Mutating a nanobody against a blue copper domain protein

An aspartate flanked by two serines sits on a loop of this target, a blue (type 1) copper domain-containing protein. The structures and binding effects below are all model predictions, and experiments could disagree.

Target: MYATYRITILAGVIALGMTSQASWAEQTDNATLLSDSIQLGTHTVKAGRITLEVKNAADNNMEHELVVLKTDLSDDALPVSKGQVLERRLNKIGEVEDIAPGKSKRVSFKLAPGHYALICNKAGHYAAGMHTVLVVTP

Starting nanobody: EVQLVESGGGLVQAGGSLRLSCAASGSTYPPYVSRWYRQAPGKQRELVASITFSGRIKYVDSVKGRFTISRDNAENTLYLQMNSLKPEDTAVYYCWDGRLGTDYSEYWGQGTQVTVSS

Predicted starting complex, target first:
């Protein structure tokens, strides 16, 4: 019986030391961009590395984007000028730009615990409802 | 030049109904998003209802089940049907459009007074 194969897995068991990479246990969430909303697969994730699969499923034949902002402000009450959120007044973590109609992009972020607003910041899109919240727990 | 004009406001007893209209002129393109806001004396202007180009509708919780937003694109007119009115609904009501032409532009109406007496 075949515990001998465990030696090979000893190398795999050393990978068990997966170091503090327990924090690298990747979480994936889906973000679906519609013409007047952003739908998340889940609104709560644990702190660490989060991969977003971002799909432009909007029916308005427009490019969209996803901007990740860490903020305690409500996602519907961000500072706006000329139809755009004033990102430079907020803590911008990153973004996923230029997602063509029907296409997807995949991006990872390292997120600390807190509240996040996810928006599309093409002019007028935030006002139309392209915003949502993500809560990151410890 | 887009102009928005509200009508249909007035004085009504509690429990009554009013229908607000917001006629747009100057452009025949439908708005990307339309909204009703209201502002009561001494308070900040607040969202009441919104409707998007795709027909997605949202309401503030205090009016759900009593108010109905709709839009007639052929008449270029936004509506707010207000039923079961309460004194707390007393405010100036404003329509608002976000429009995507060459550039994004926002337009406000002048407002119409709604007063609900007890």
């Amino acid at each position: 019986m075949y515990a001998t194969y465990r030696i090979t897995i000893l190398a795999g068991v050393i990978a068990l030391g997966m170091t503090s990479q327990a924090s690298w246990a990747e979480q994936t969430d889906n973000a679906t961009l519609l013409s007047d909303s952003i739908q998340l697969g889940t609104h709560t994730v644990k702190a660490g590395r989060i991969t977003l699969e971002v799909k432009n499923a909007a029916d308005n034949n427009m490019e969209h984007e996803l901007v990740v902002l860490k903020t305690d402000l409500s996602d519907d009450a961000l500072p706006v000028s000329k139809g755009q959120v004033l990102e430079r007044r907020l803590n911008k973590i990153g973004e996923v730009e230029d997602i063509a109609p029907g296409k997807s992009k995949r991006v990872s972020f390292k997120l600390a615990p807190g509240h996040y607003a996810l928006i599309c910041n093409k002019a007028g899109h935030y006002a139309a409802g392209m915003h949502t919240v993500l809560v990151v727990t410890p | 030049e887009v102009q928005l004009v509200e009508s249909g406001g007035g004085l009504v007893q509690a429990g009554g109904s009013l229908r607000l209209s917001c006629a747009a002129s100057g452009s025949t393109y439908p708005p990307y998003v339309s909204r009703w806001y209201r502002q009561a004396p001494g308070k900040q202007r607040e969202l009441v209802a919104s409707i998007t180009f795709s027909g997605r509708i949202k309401y503030v919780d205090s009016v759900k089940g009593r108010f109905t937003i709709s839009r007639d694109n052929a008449e270029n007119t936004l509506y707010l049907q207000m039923n079961s009115l309460k004194p707390e609904d007393t405010a100036v009501y404003y329509c608002w459009d976000g429009r995507l032409g060459t550039d994004y532009s926002e337009y406000w109406g002048q407002g119409t007074q709604v007063t609900v007496s007890s």

Numbering is sequential along each chain, not an antibody scheme. Mutations are always in the nanobody, and "the parent" is the best design so far.

Start with T52→R in CDR2. The starting nanobody has no reliable placement on the target, so the threonine has no known partners. Per the model, binding moves downward. The placement stays uncertain, leaving no contacts to explain why.

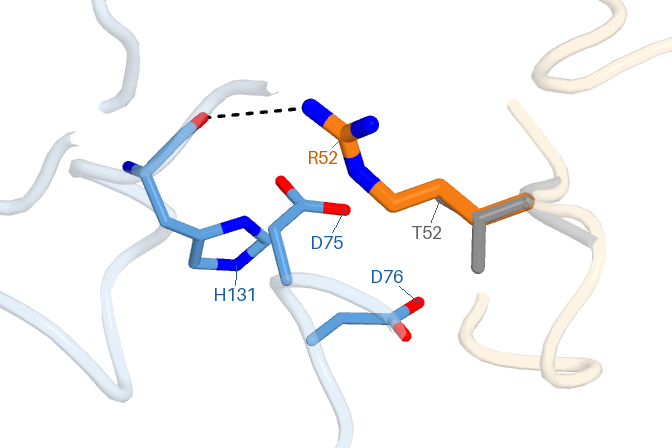
T52→R with the parent overlaid on the mutant's pose, showing the old side chain in gray, the new in orange, and target D75, D76 and H131 in blue. Each close-up shows one of several predicted models, with close polar atoms joined by dashes; the description keeps to bonds found in a majority of the models.

W96→I replaces a large aromatic at the base of CDR3, also without known partners. Affinity is estimated to be lower than the parent's. Neither version docks convincingly, so the cause is open.

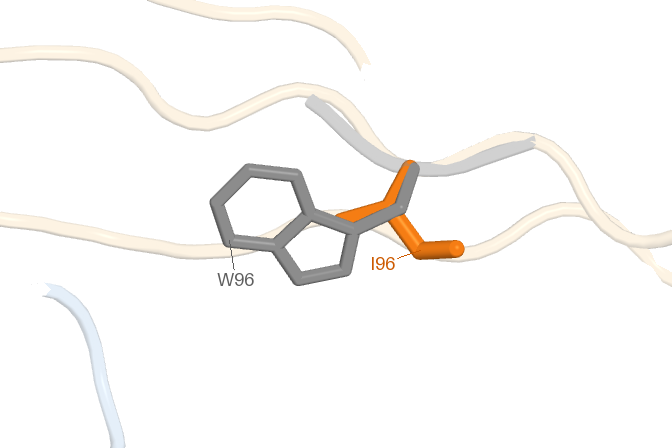
W96→I, overlaid, with no target residue close enough to draw.

Y104→L removes another CDR3 ring whose contacts are unknown. It is predicted to leave a poorer binder, again with no dependable pose to interpret.

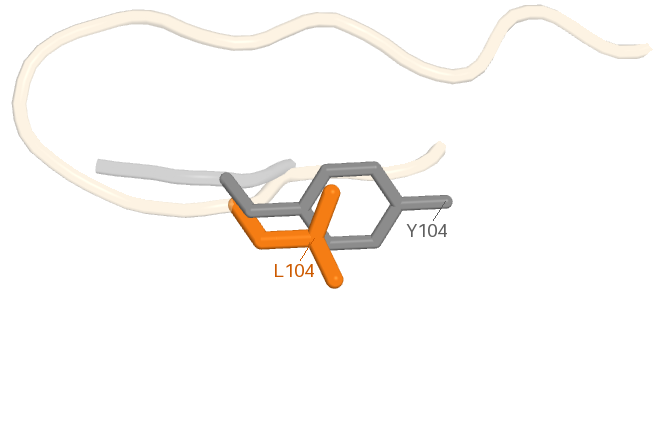
Y104→L, overlaid, with no target residue close enough to draw.

Y32→L makes the same swap in CDR1, still without known contacts. Binding tentatively improves in the model, and this becomes the parent. A credible pose now appears, with L32 against target G124. Leucine may fit this close approach to the backbone more easily than a bulky tyrosine.

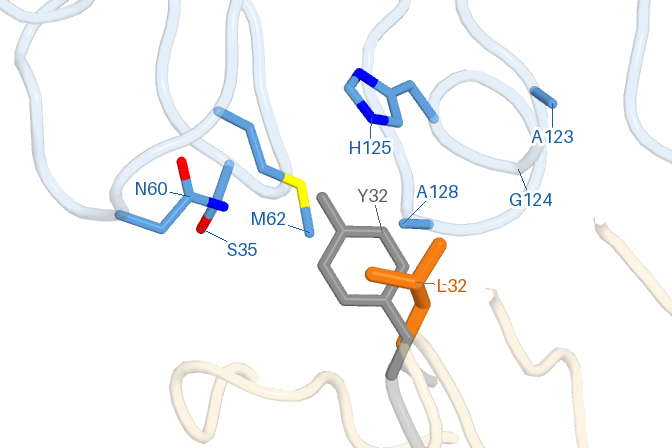
Y32→L near target M62, G124 and A128.

The next mutant combines V33→E, T52→K, S54→F and L100→G. In the parent, V33 rests on target A128, T52 hydrogen-bonds to target D36, S54 to target S35 and D36, and L100 grazes target M62 and A123. Modelled binding moves sharply downward, and the pose becomes unreliable. Lost hydroxyls or a charge beside the alanine could be responsible, but the effects can't be separated.

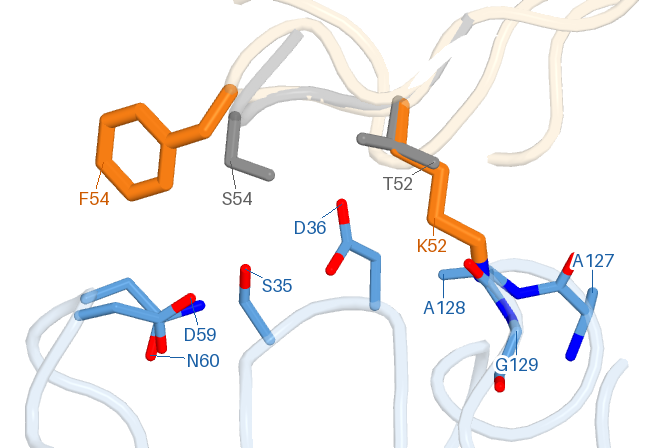
S54→F and T52→K on the parent's pose, near target S35, D36 and A128.

R35→K, T52→H, S54→D and L100→I change three of those positions again, plus an arginine that hydrogen-bonds to the backbone of target A127. Estimated affinity is far below the parent's, with no trustworthy placement. An aspartate facing target D36 would plausibly be repelled, though it is only one suspect.

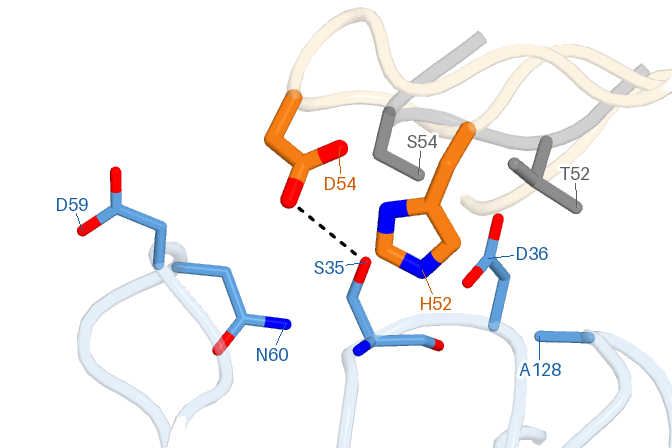
T52→H and S54→D near target S35, D36 and D59.

L32→A trims the side chain lying against target G124. The prediction is a poorer binder. A32 only brushes target A128. Elsewhere, nanobody R56 trades its salt bridge and packing with target D36 for a backbone hydrogen bond there and contact with target S37, while nanobody K58 pairs with target D76. Those gains apparently don't cover the losses.

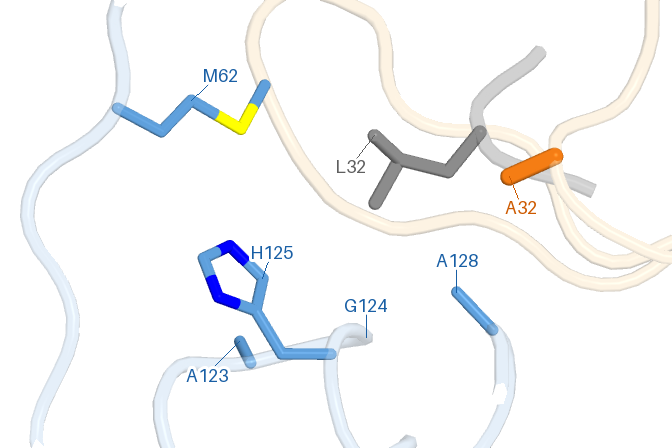
L32→A near target M62, G124 and A128.

Y104→G deletes a ring that lies across target K82, G83, A123 and G124. Predicted binding is greatly reduced, and the model can no longer place the nanobody. Glycines and alanine leave a shallow surface that a flat ring probably covers well.

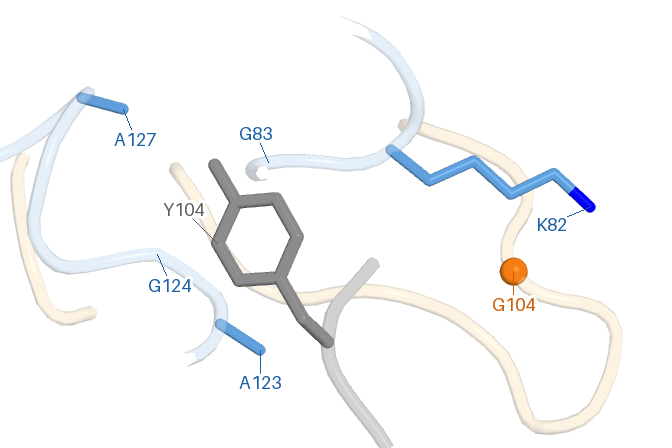
Y104→G on the parent's pose, near target K82, G83, A123 and G124.

R56→Y replaces an arginine that leans on target D36 and forms a salt bridge with it. Per the model, binding falls steeply. No reliable pose remains, perhaps because a stiff, neutral ring suits the aspartate less than a flexible cation does.

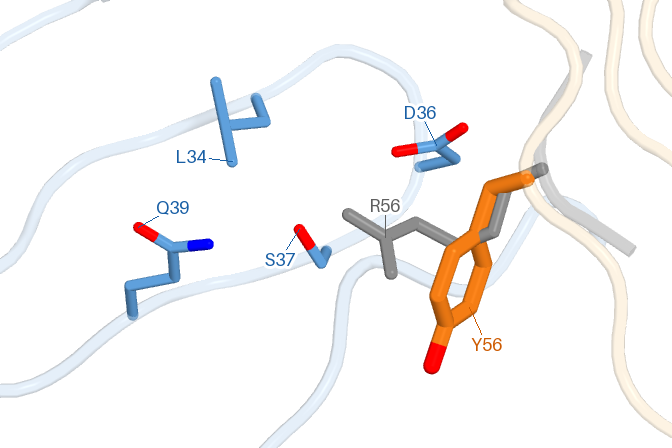
R56→Y near target L34, D36 and S37.

T52→W swaps the threonine that touches and hydrogen-bonds to target D36 for the largest side chain. Affinity is estimated to be much lower than the parent's. The pose is lost, suggesting too little room for an indole.

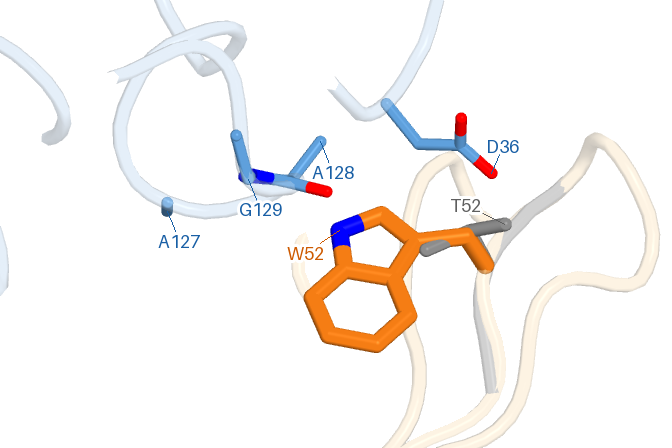
T52→W on the parent's pose, near target D36, A128 and G129.

Y104→N puts a small amide where the ring covers target K82, G83, A123 and G124. It is predicted to make a far poorer binder, with no settled pose. Together with the glycine and leucine mutants, this suggests that neither polarity nor hydrophobicity alone replaces the ring.

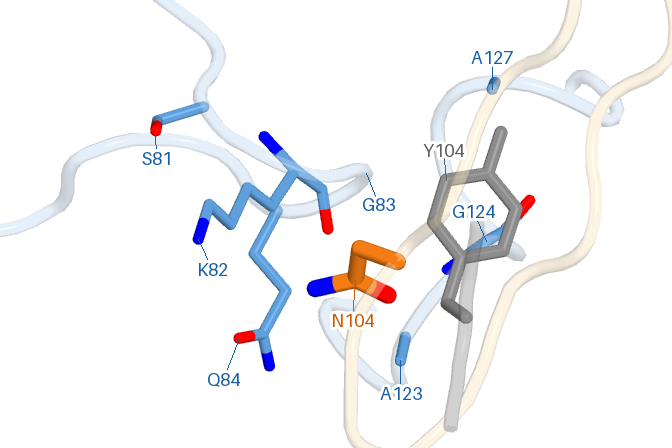
Y104→N on the parent's pose, near target K82, G83 and A123.

T52→F tests a smaller aromatic in place of the hydroxyl bonded to target D36. Binding is tentatively reduced in the prediction. F52 does fit against target D36, A128 and G129, but the hydrogen bond goes, as does nanobody R56's salt bridge. Extra packing seems a poor trade for those polar contacts.

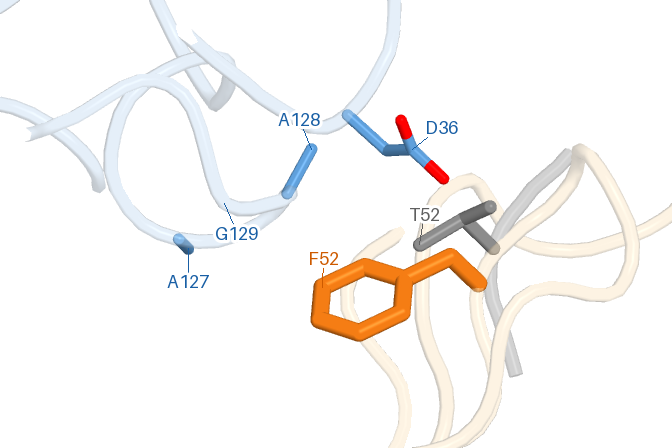
T52→F near target D36, A128 and G129.

R56→K keeps the charge at the position paired with target D36. Modelled binding moves neither clearly up nor down, so the parent stays. K56 still lies against the aspartate and hydrogen-bonds to its backbone. A long, positive side chain may matter more than that particular salt bridge.

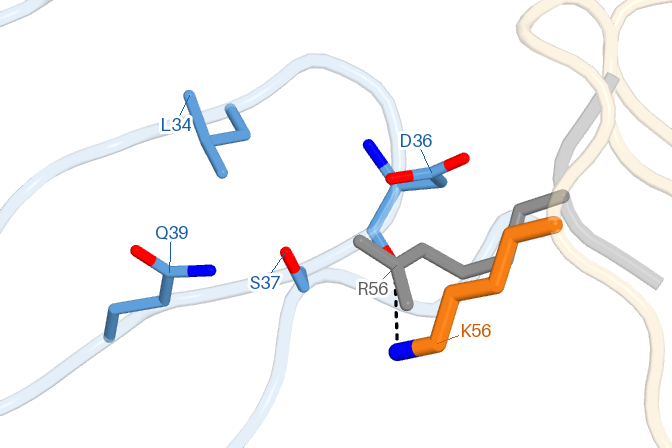
R56→K near target D36 and S37.

S54→R replaces the serine that hydrogen-bonds to target S35 and D36. Estimated affinity is higher, making this the parent. R54 contacts target D36 and D59 and forms salt bridges with both, while nanobody R56 shifts from its salt bridge to the D36 backbone. The likely advantage is reach, with one cation serving two carboxylates.

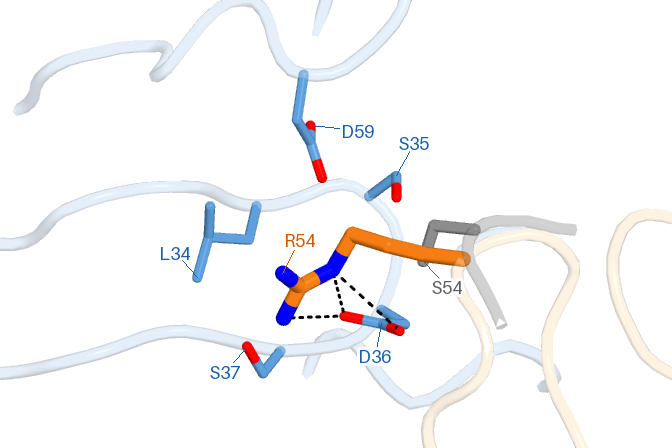
S54→R near target S35, D36 and D59.

Now take L32→A, L100→I, T102→S and Y104→F together. In this parent L32 touches target M62 and G124, L100 touches target M62, T102 has no lasting contact, and Y104 covers its usual patch. The set is predicted to give a better binder and is carried forward. A32 only skims target A128, I100 reaches target M62 and G124, and S102 stays free. F104 keeps target G83, A123 and G124, exchanging K82 for A127. Since L32→A did worse alone on an earlier parent, context seems to matter. Perhaps I100 takes over at G124, though nothing isolates that.

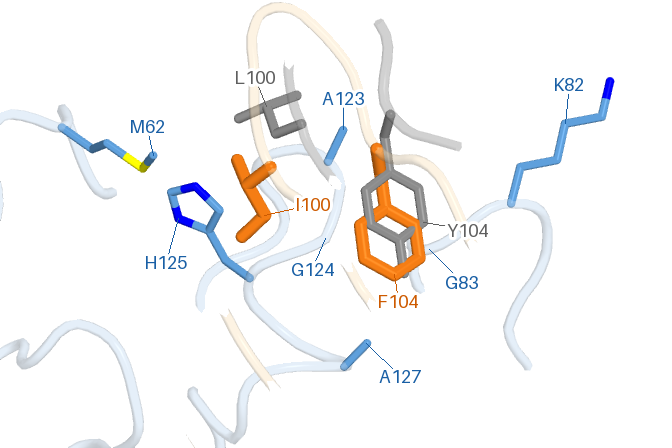
Y104→F and L100→I near target M62, G83, G124 and A127.

A32→G, R35→Q, R56→K and F104→M come next. A32 skims target A128, R35 bonds to the target A127 backbone, R56 holds target D36 and S37, and F104 spans target G83, A123, G124 and A127. Computed binding is greatly reduced, and the pose becomes uncertain. R56→K was about neutral earlier, so suspicion falls on the other three, including the lost ring.

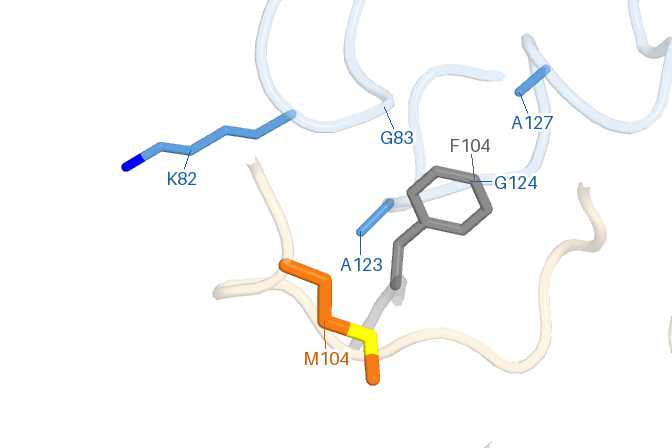
F104→M on the parent's pose, near target G83, A123 and G124.

Another mutant carries R35→Y, T52→W, I100→V and D103→F. The old residues respectively bond to the target A127 backbone, bond to target D36, sit on target M62 and G124, and graze target A123. Per the model, binding drops a long way, with no dependable pose. T52→W had a similar effect alone and may be enough to explain it.

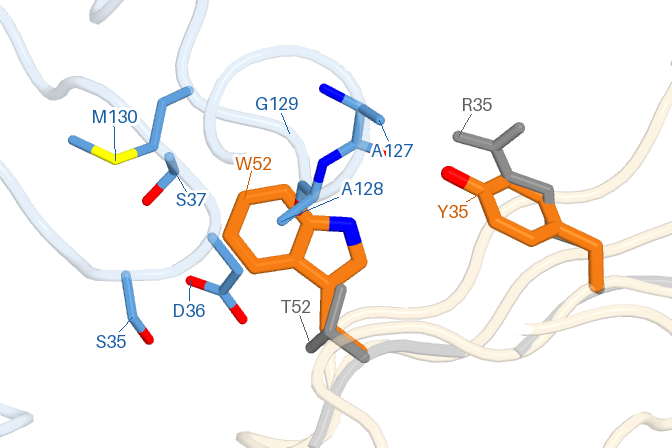
R35→Y and T52→W on the parent's pose, near target D36, A127 and A128.

Y29→G, P30→D, F53→V and F104→Y alter three residues without lasting target contacts, plus the ring over target G83, A123, G124 and A127. Affinity is estimated to be higher than the parent's, and all four are kept. G29 and D30 remain free, V53 lightly touches target S35 and D36, and Y104 regains target K82 in place of A127. Nanobody R54 loses its packing on target D59 but keeps the salt bridge. These small shifts don't clearly explain the gain.

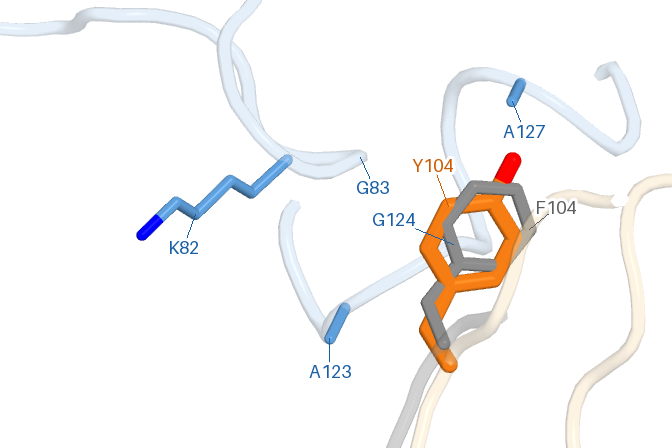
F104→Y near target K82, G83, A123 and G124.

That mutant is the best overall, predicted to bind far better than the start and with a confidently modelled interface. It carries Y29→G, P30→D, Y32→A, F53→V, S54→R, L100→I and T102→S.

Final nanobody: EVQLVESGGGLVQAGGSLRLSCAASGSTGDPAVSRWYRQAPGKQRELVASITVRGRIKYVDSVKGRFTISRDNAENTLYLQMNSLKPEDTAVYYCWDGRIGSDYSEYWGQGTQVTVSS

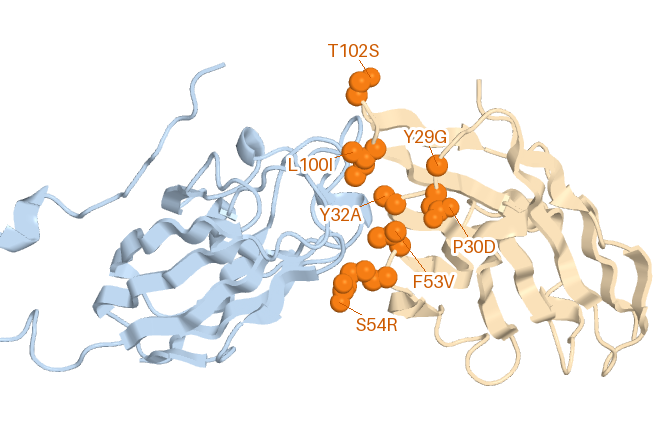
The final complex, with the target pale blue, the nanobody pale orange, and side chains that differ from the start as orange spheres.

For the target's acidic residues, the predictions favor a polar, positive CDR2: a small hydroxyl at 52 for D36, arginine at 54 for D36 and D59, and arginine or lysine at 56 beside D36. Nanobody K58 also pairs with target D76, though it is never varied.

Over the target's small side chains, they favor an aromatic ring at 104 across G83, A123 and G124, and an aliphatic residue at 100 against M62, G124 and H125. Leucine or alanine can serve at 32, depending on context. Nanobody V33 on target A128 and nanobody R35 on the target A127 backbone look worth keeping, although both change only in combinations. The predictions argue against bulk at 52, tyrosine at 56 and giving up the ring at 104.